# A nanobody against a cupin domain

A histidine of the target sat in the middle of this site, where a leucine and a tyrosine of the binder met it among hydrophobic neighbours. The target was a cupin type-2 domain-containing protein from unclassified Candidatus Tectomicrobia, and the binder was a nanobody.

Target sequence: MSGEGRPEGGRALAVNLGEMVRFVPGGISSRTVFKDERGQAILFCLAPGEDLLEHTAAHPAAVHILEGSGTFEMEGEVHPAAPGALFHLPARLPHAVRAEPGGKGLVFLLTMFFLPK

Starting nanobody: QVQLVESGGGLVQAGGSLRLSCAASRRLSDFDVVAWFRQAPGKEREFVAKIRIKTGKTTYGDSVKGRFTISRDKGKNTVYLQMDSLKPEDTAVYYCAAFLLDTSDYSYEVLYYWGQGTQVTVSS

Every structure and binding outcome here came from computation, and none was measured. Residues are numbered sequentially along each chain, not by an antibody scheme, and all swaps were in the binder.

At the start, the binder's CDR3 made most of the contacts. Its L101 and Y108 lay against that histidine, target H55, and against target F44, while its F99, V110 and Y112 gathered around target I28. In CDR2, binder K50 and R52 formed salt bridges with target E50 and D51, respectively.

## Design 1: K54R/Y106R

The K54R/Y106R variant was predicted to bind more strongly than the starting nanobody. In CDR2, K54 had lacked a steady partner, whereas R54 lay against target L53 and hydrogen-bonded to the backbone of target E54. In CDR3, R106 kept the tyrosine's contacts with target Q40, H59 and F114 but lost K35 and K117. Arginine's reach may have helped at 54, though neither swap was tested alone. Both were carried forward.

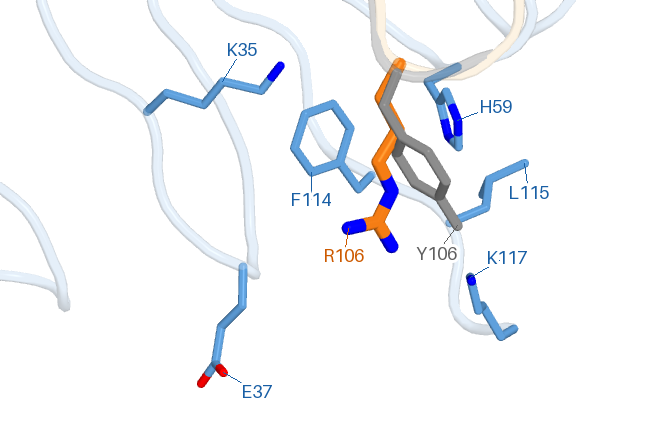
Y106R is shown with the old side chain gray, the new one orange and target residues, including H59, F114 and K117, blue. Each close-up shows one of several predicted models, with close polar atoms joined by dashes; the text goes by what most predictions agree on, which may be fewer bonds.

## Design 2: R52K/F99R

Set against the best design so far, R52K/F99R ranked higher for predicted binding. K52 retained the salt bridge to target D51 and the contact with L53, without the arginine's hydrogen bond to the D51 backbone. In CDR3, R99 rested on target I28 as the phenylalanine had and added a salt bridge to E50. A positive charge plausibly suited this acidic edge, but the credit belonged to the pair, and both were kept.

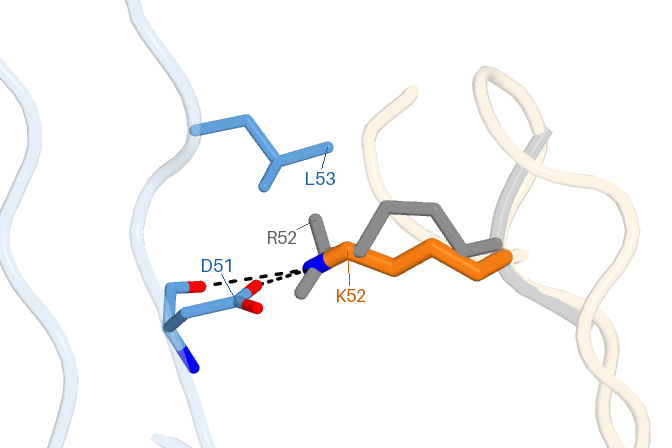
R52K is shown beside target D51 and L53.

## Design 3: T55M/D105L/R106V

T55M/D105L/R106V was likely a major setback for predicted binding. Binder T55 had only grazed target L53, but D105 had hydrogen-bonded to target H59, and R106 had lain on H59 and F114. The variant could not be placed reliably on the target, so its contacts and the swap responsible were unknown. It was dropped.

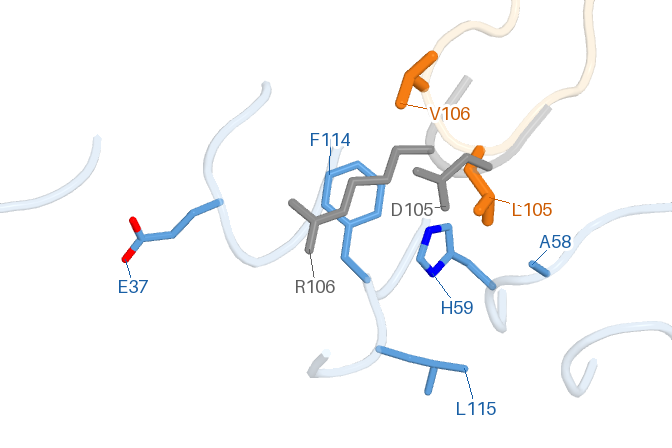
R106V and D105L are shown near target A58, H59 and F114.

## Design 4: R54Y

For the R54Y variant, modelled binding probably deteriorated. The arginine had touched target L53 and hydrogen-bonded to the E54 backbone, while the tyrosine found no lasting partner. This lone swap suggested that a flexible side chain with a hydrogen-bonding, charged tip fitted here better than a rigid ring. R54 stayed.

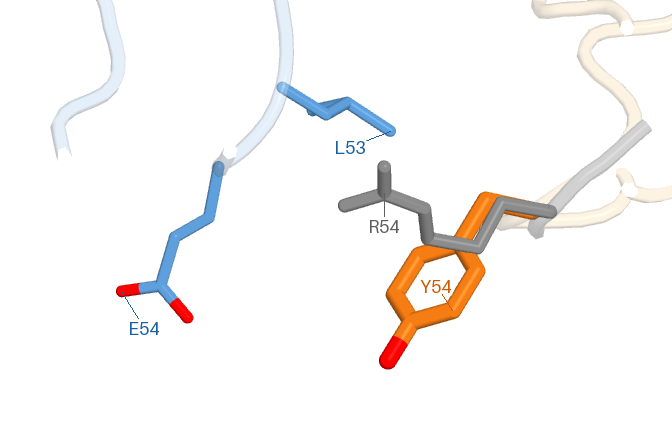
R54Y is shown beside target L53 and E54.

## Design 5: Y112W

With Y112W, the modelled complex seemed about as tightly bound as the best design so far. The tyrosine's hydrogen bond to the backbone of target I28 gave way to tryptophan packing on G26, and binder R99 gained a hydrogen bond to the G26 backbone. Gains and losses may have cancelled, and Y112 was retained.

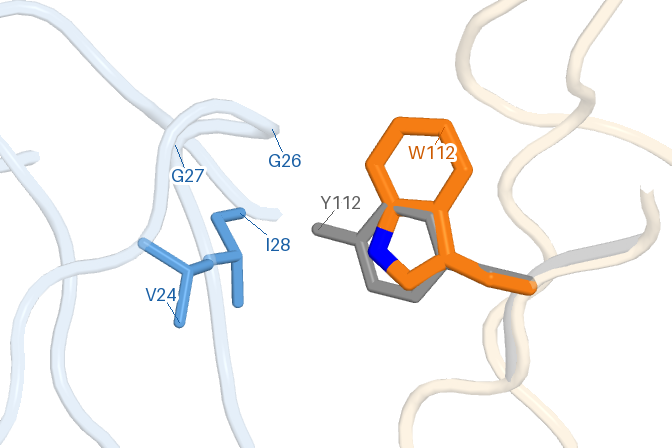
Y112W is shown near target V24, G26, G27 and I28.

## Design 6: R54Q/T103D

Binding of the R54Q/T103D variant was predicted to be much weaker than that of the best design so far. Q54 lost the arginine's hold on target L53 and E54. In CDR3, T103 had hydrogen-bonded to the backbone of target T56, whereas D103 only leaned on H55. Losing backbone bonds along this target loop could explain the fall, and neither swap was kept.

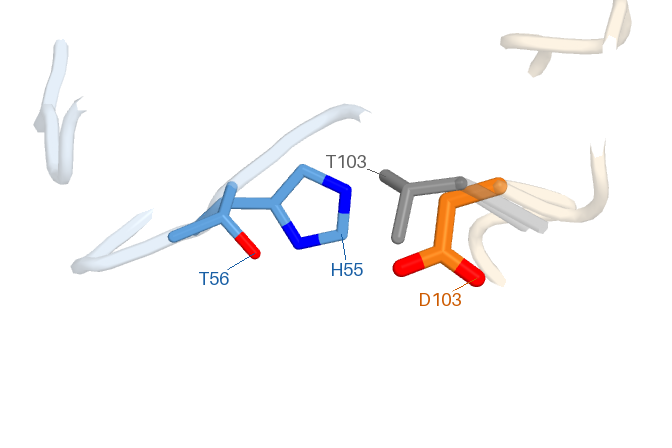
T103D is shown beside target H55 and T56.

## Design 7: R99Y/L100V

Compared with the best design so far, R99Y/L100V ranked about equally for predicted binding. Y99 gave up the salt bridge to target E50 but stayed on I28 and extended to G27. Binder position 100 had no steady contact either way. Ring packing may have made up for the lost charge pair, and the pair was not adopted.

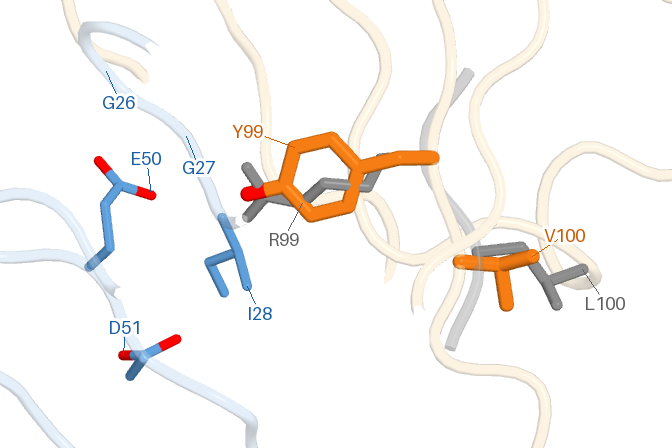
R99Y and L100V are shown near target G27, I28 and E50.

## Design 8: Y108N/V110Y

Y108N/V110Y was likely a severe step backward in computed binding. Binder Y108 had nestled among target F44, H55, A57, L110 and M112, hydrogen-bonding to H55 and H95. Binder V110 had sat on target I28 and S30. No trustworthy binding arrangement emerged for the variant. Asparagine may have left the pocket underfilled, or tyrosine may have crowded the neighbouring strand. Both were discarded.

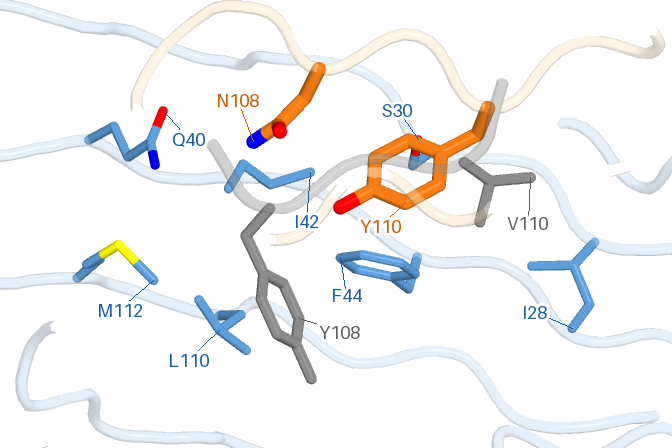
Y108N and V110Y, laid onto the earlier design's pose, are shown near target I28, S30, F44, L110 and M112.

## Design 9: D32N/R54I

For D32N/R54I, predicted binding probably weakened. N32, in CDR1, removed a negative charge close to target D51 but made no steady contact. I54 lost the arginine's contacts with target L53 and E54. Any relief of repulsion apparently fell short of that loss, and the pair was set aside.

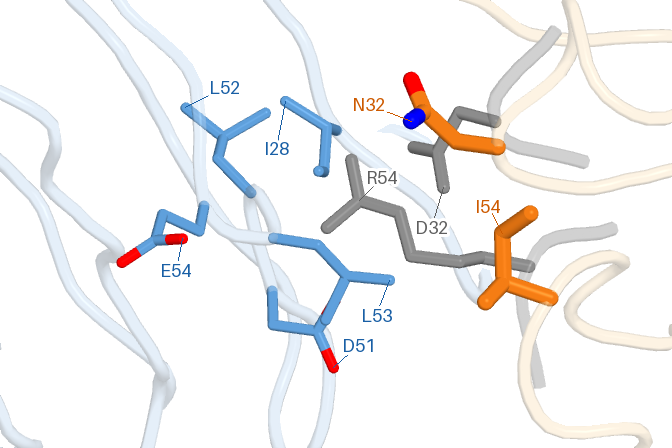
R54I and D32N are shown near target D51, L53 and E54.

## Design 10: R106F

With R106F, the modelled complex seemed more loosely bound. The phenylalanine kept the arginine's backbone hydrogen bond to target Q40 and its packing on H59 and F114. It even added a backbone bond to target K35 and packing on K117, so the contacts did not explain the decline. R106 stayed.

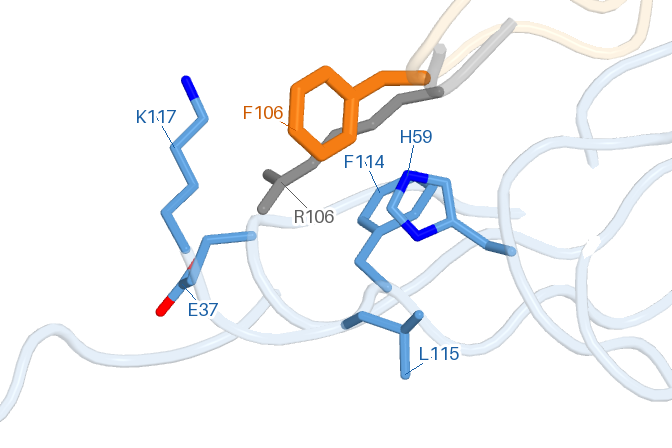
R106F is shown near target H59, F114 and K117.

## Design 11: R106Q/V110L

Predicted binding of the R106Q/V110L variant was on par with that of the best design so far. Q106 held on to target Q40 and F114 but left H59. Binder L110 stayed on target I28 and exchanged S30 for F44, while binder R99 lost its salt bridge to target E50. A polar side chain at 106 and a larger aliphatic one at 110 seemed tolerable together, but were not carried forward.

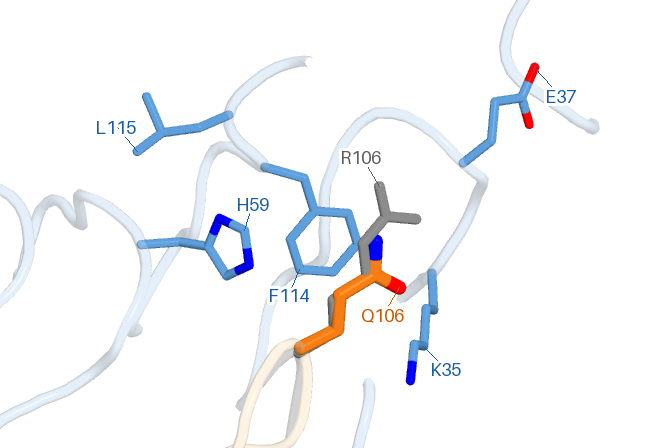
R106Q is shown near target E37, H59 and F114.

## Design 12: T55W/T103H

Against the best design so far, T55W/T103H ranked far lower for predicted binding. H103 preserved the threonine's hydrogen bond to the target T56 backbone. W55 settled on target E54, where T55 had merely brushed L53, and binder R54 lost its bond to the E54 backbone. The bulky tryptophan may have displaced its neighbour, although the histidine could also have contributed. Neither was kept.

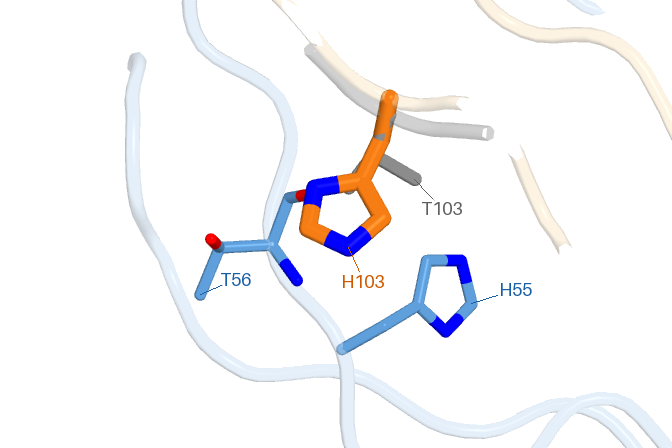
T103H is shown beside target H55 and T56.

## Design 13: L101F

L101F was likely an improvement in predicted binding. In the best design so far, this CDR3 leucine had touched target L52 and H55, and the phenylalanine reached F44 as well. The larger ring probably filled this hydrophobic patch more fully, outweighing the loss of binder V110's packing on target S30. F101 was carried forward.

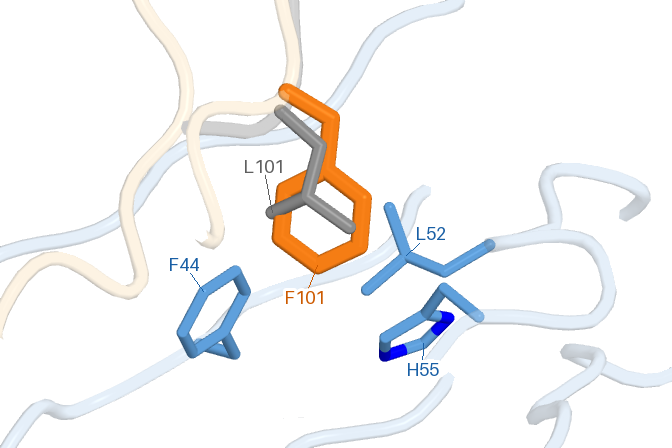
L101F is shown among target F44, L52 and H55.

## Design 14: R54I/Y108F

For R54I/Y108F, computed binding probably worsened. I54 again lost target L53 and E54. F108 packed as the tyrosine had but, lacking a hydroxyl, made no hydrogen bonds to target H55 or H95. Elsewhere, binder K52 lost a bond to the target D51 backbone, while binder R106 and V110 gained contacts with target K35 and S30, respectively. Either swap could have been costly, and both were dropped.

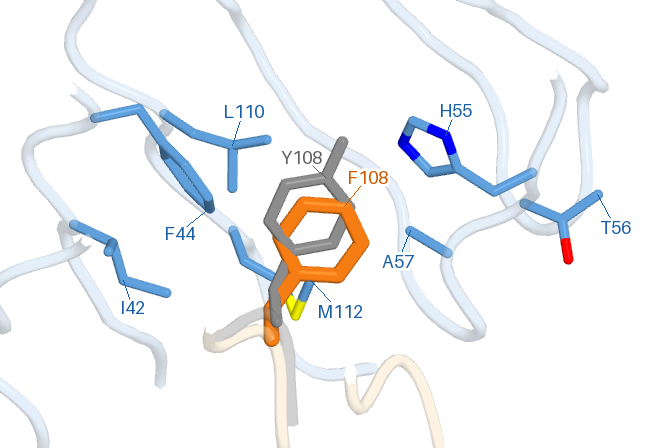
Y108F is shown among target F44, H55, A57, L110 and M112.

## Design 15: D32N/F101L/R106G

With D32N/F101L/R106G, the modelled complex seemed much more loosely bound. Binder position 32 remained marginal, and L101 touched the same target residues as F101. G106 kept the backbone bond to target Q40 and added one to K35, but had no side chain to lay on H59 and F114. Binder K52 also slipped off target L53 and the D51 backbone. Lost packing and a more flexible CDR3 may have compounded the return to leucine. None of the swaps was retained.

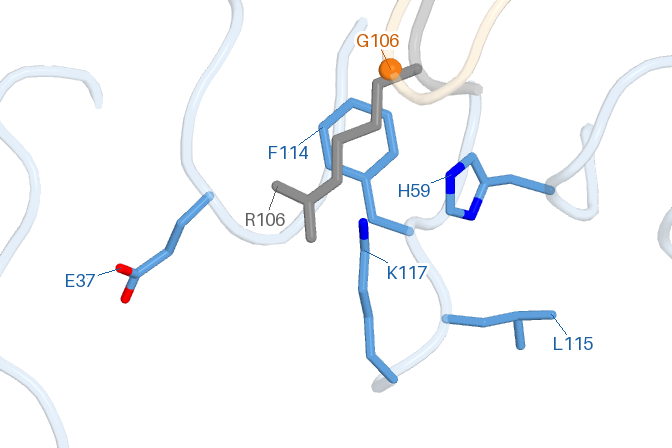
R106G is shown near target H59, F114 and K117.

## Design 16: V33A/D105Y/L111I

The V33A/D105Y/L111I variant was predicted to bind more strongly than the best design so far. Binder positions 33, in CDR1, and 111, in CDR3, had no steady target contact before or after. Y105 lost the aspartate's hydrogen bond to target H59 and only skimmed A58 and H59. New packing appeared elsewhere, with binder framework F47 on target G26, binder K50 on target E50 and binder Y112 on target V24. The benefit may therefore have been indirect, through a reseating of the loops. All three swaps were carried forward.

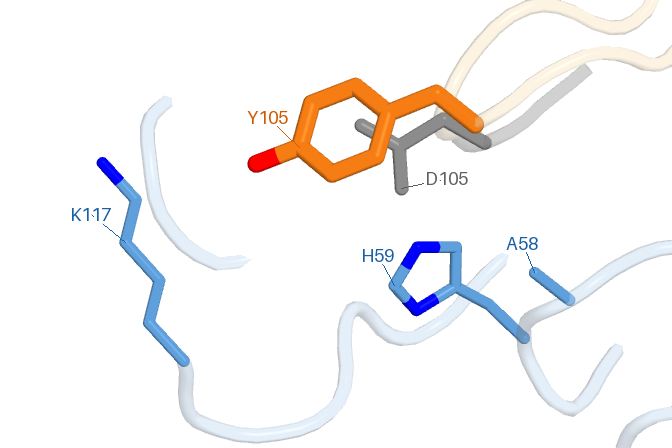
D105Y is shown near target A58, H59 and K117.

## Design 17: Y108F

Next to the best design so far, Y108F ranked lower for predicted binding. The ring kept its packing partners and added target I42, but the hydrogen bonds to target H55 and H95 vanished. Made alone, this swap pointed to the hydroxyl as valuable, probably because it satisfied the histidines in an otherwise hydrophobic pocket. Y108 stayed.

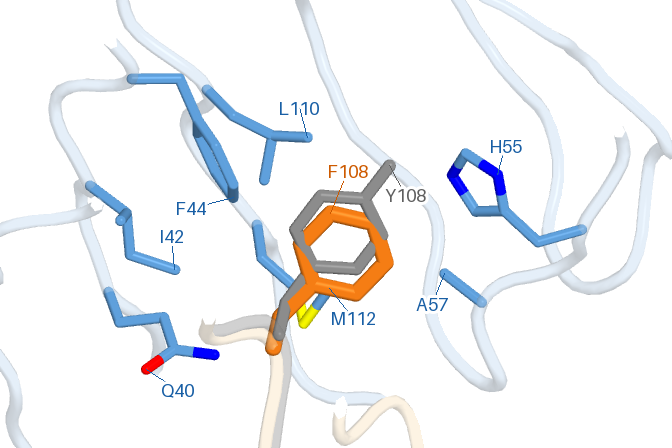
Y108F is shown among target I42, F44, H55, L110 and M112.

## Design 18: K52Y/R54K

K52Y/R54K was likely a setback for predicted binding. Y52 kept target L53 and the D51 backbone, but traded the D51 salt bridge for packing there and a hydrogen bond to E50. Binder K57 took up a salt bridge to target D51, while binder Y112 left target V24. K54 made only glancing contact with target L53 and E54, without the arginine's backbone bond, suggesting that charge alone was insufficient at 54. The pair was not kept.

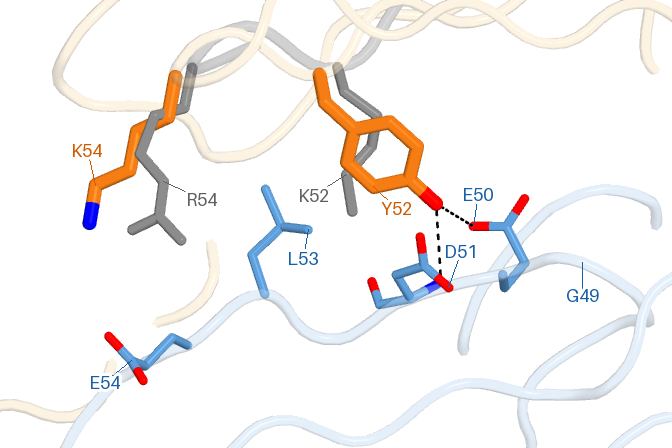
K52Y and R54K are shown near target E50, D51, L53 and E54.

## The best design and what the target wants

Design 16 was the best overall, carrying V33A/R52K/K54R/F99R/L101F/D105Y/Y106R/L111I. It was predicted to bind far better than the start, with a confidently modelled interface.

Final nanobody: QVQLVESGGGLVQAGGSLRLSCAASRRLSDFDAVAWFRQAPGKEREFVAKIKIRTGKTTYGDSVKGRFTISRDKGKNTVYLQMDSLKPEDTAVYYCAARLFDTSYRSYEVIYYWGQGTQVTVSS

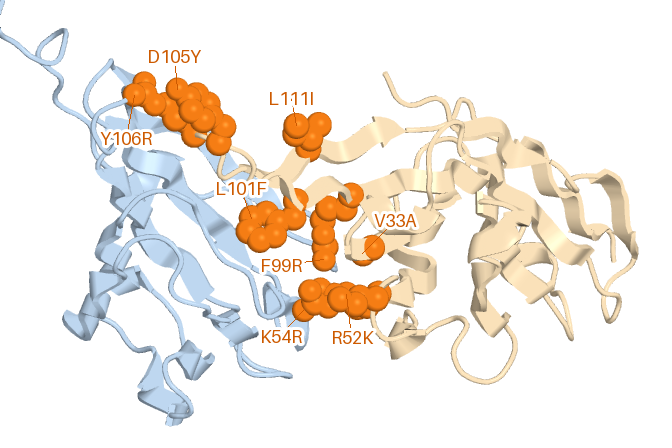
The final complex is shown with the target pale blue, the binder pale orange and side chains that differ from the start as orange spheres.

The predictions favored an aromatic core in the binder's CDR3: phenylalanine at 101 against target F44, L52 and H55, and tyrosine at 108, with its hydroxyl serving target H55 and H95. In CDR2, they favored arginine at 54 against target L53 and E54, with basic side chains at binder 50 and 52 facing target E50 and D51.

Around target I28 there was more latitude. The models accepted arginine or tyrosine at binder 99, valine or leucine at 110, and tyrosine or tryptophan at 112. Near target F114, they favored a long polar side chain at binder 106, arginine or perhaps glutamine.

The clearest swaps to avoid were R54Y, R106F and Y108F, each of which lowered predicted binding alone. Enlarging binder T55, replacing T103, shrinking 106 to valine or glycine, and combining Y108N with V110Y all accompanied large predicted losses, though only in designs with several swaps.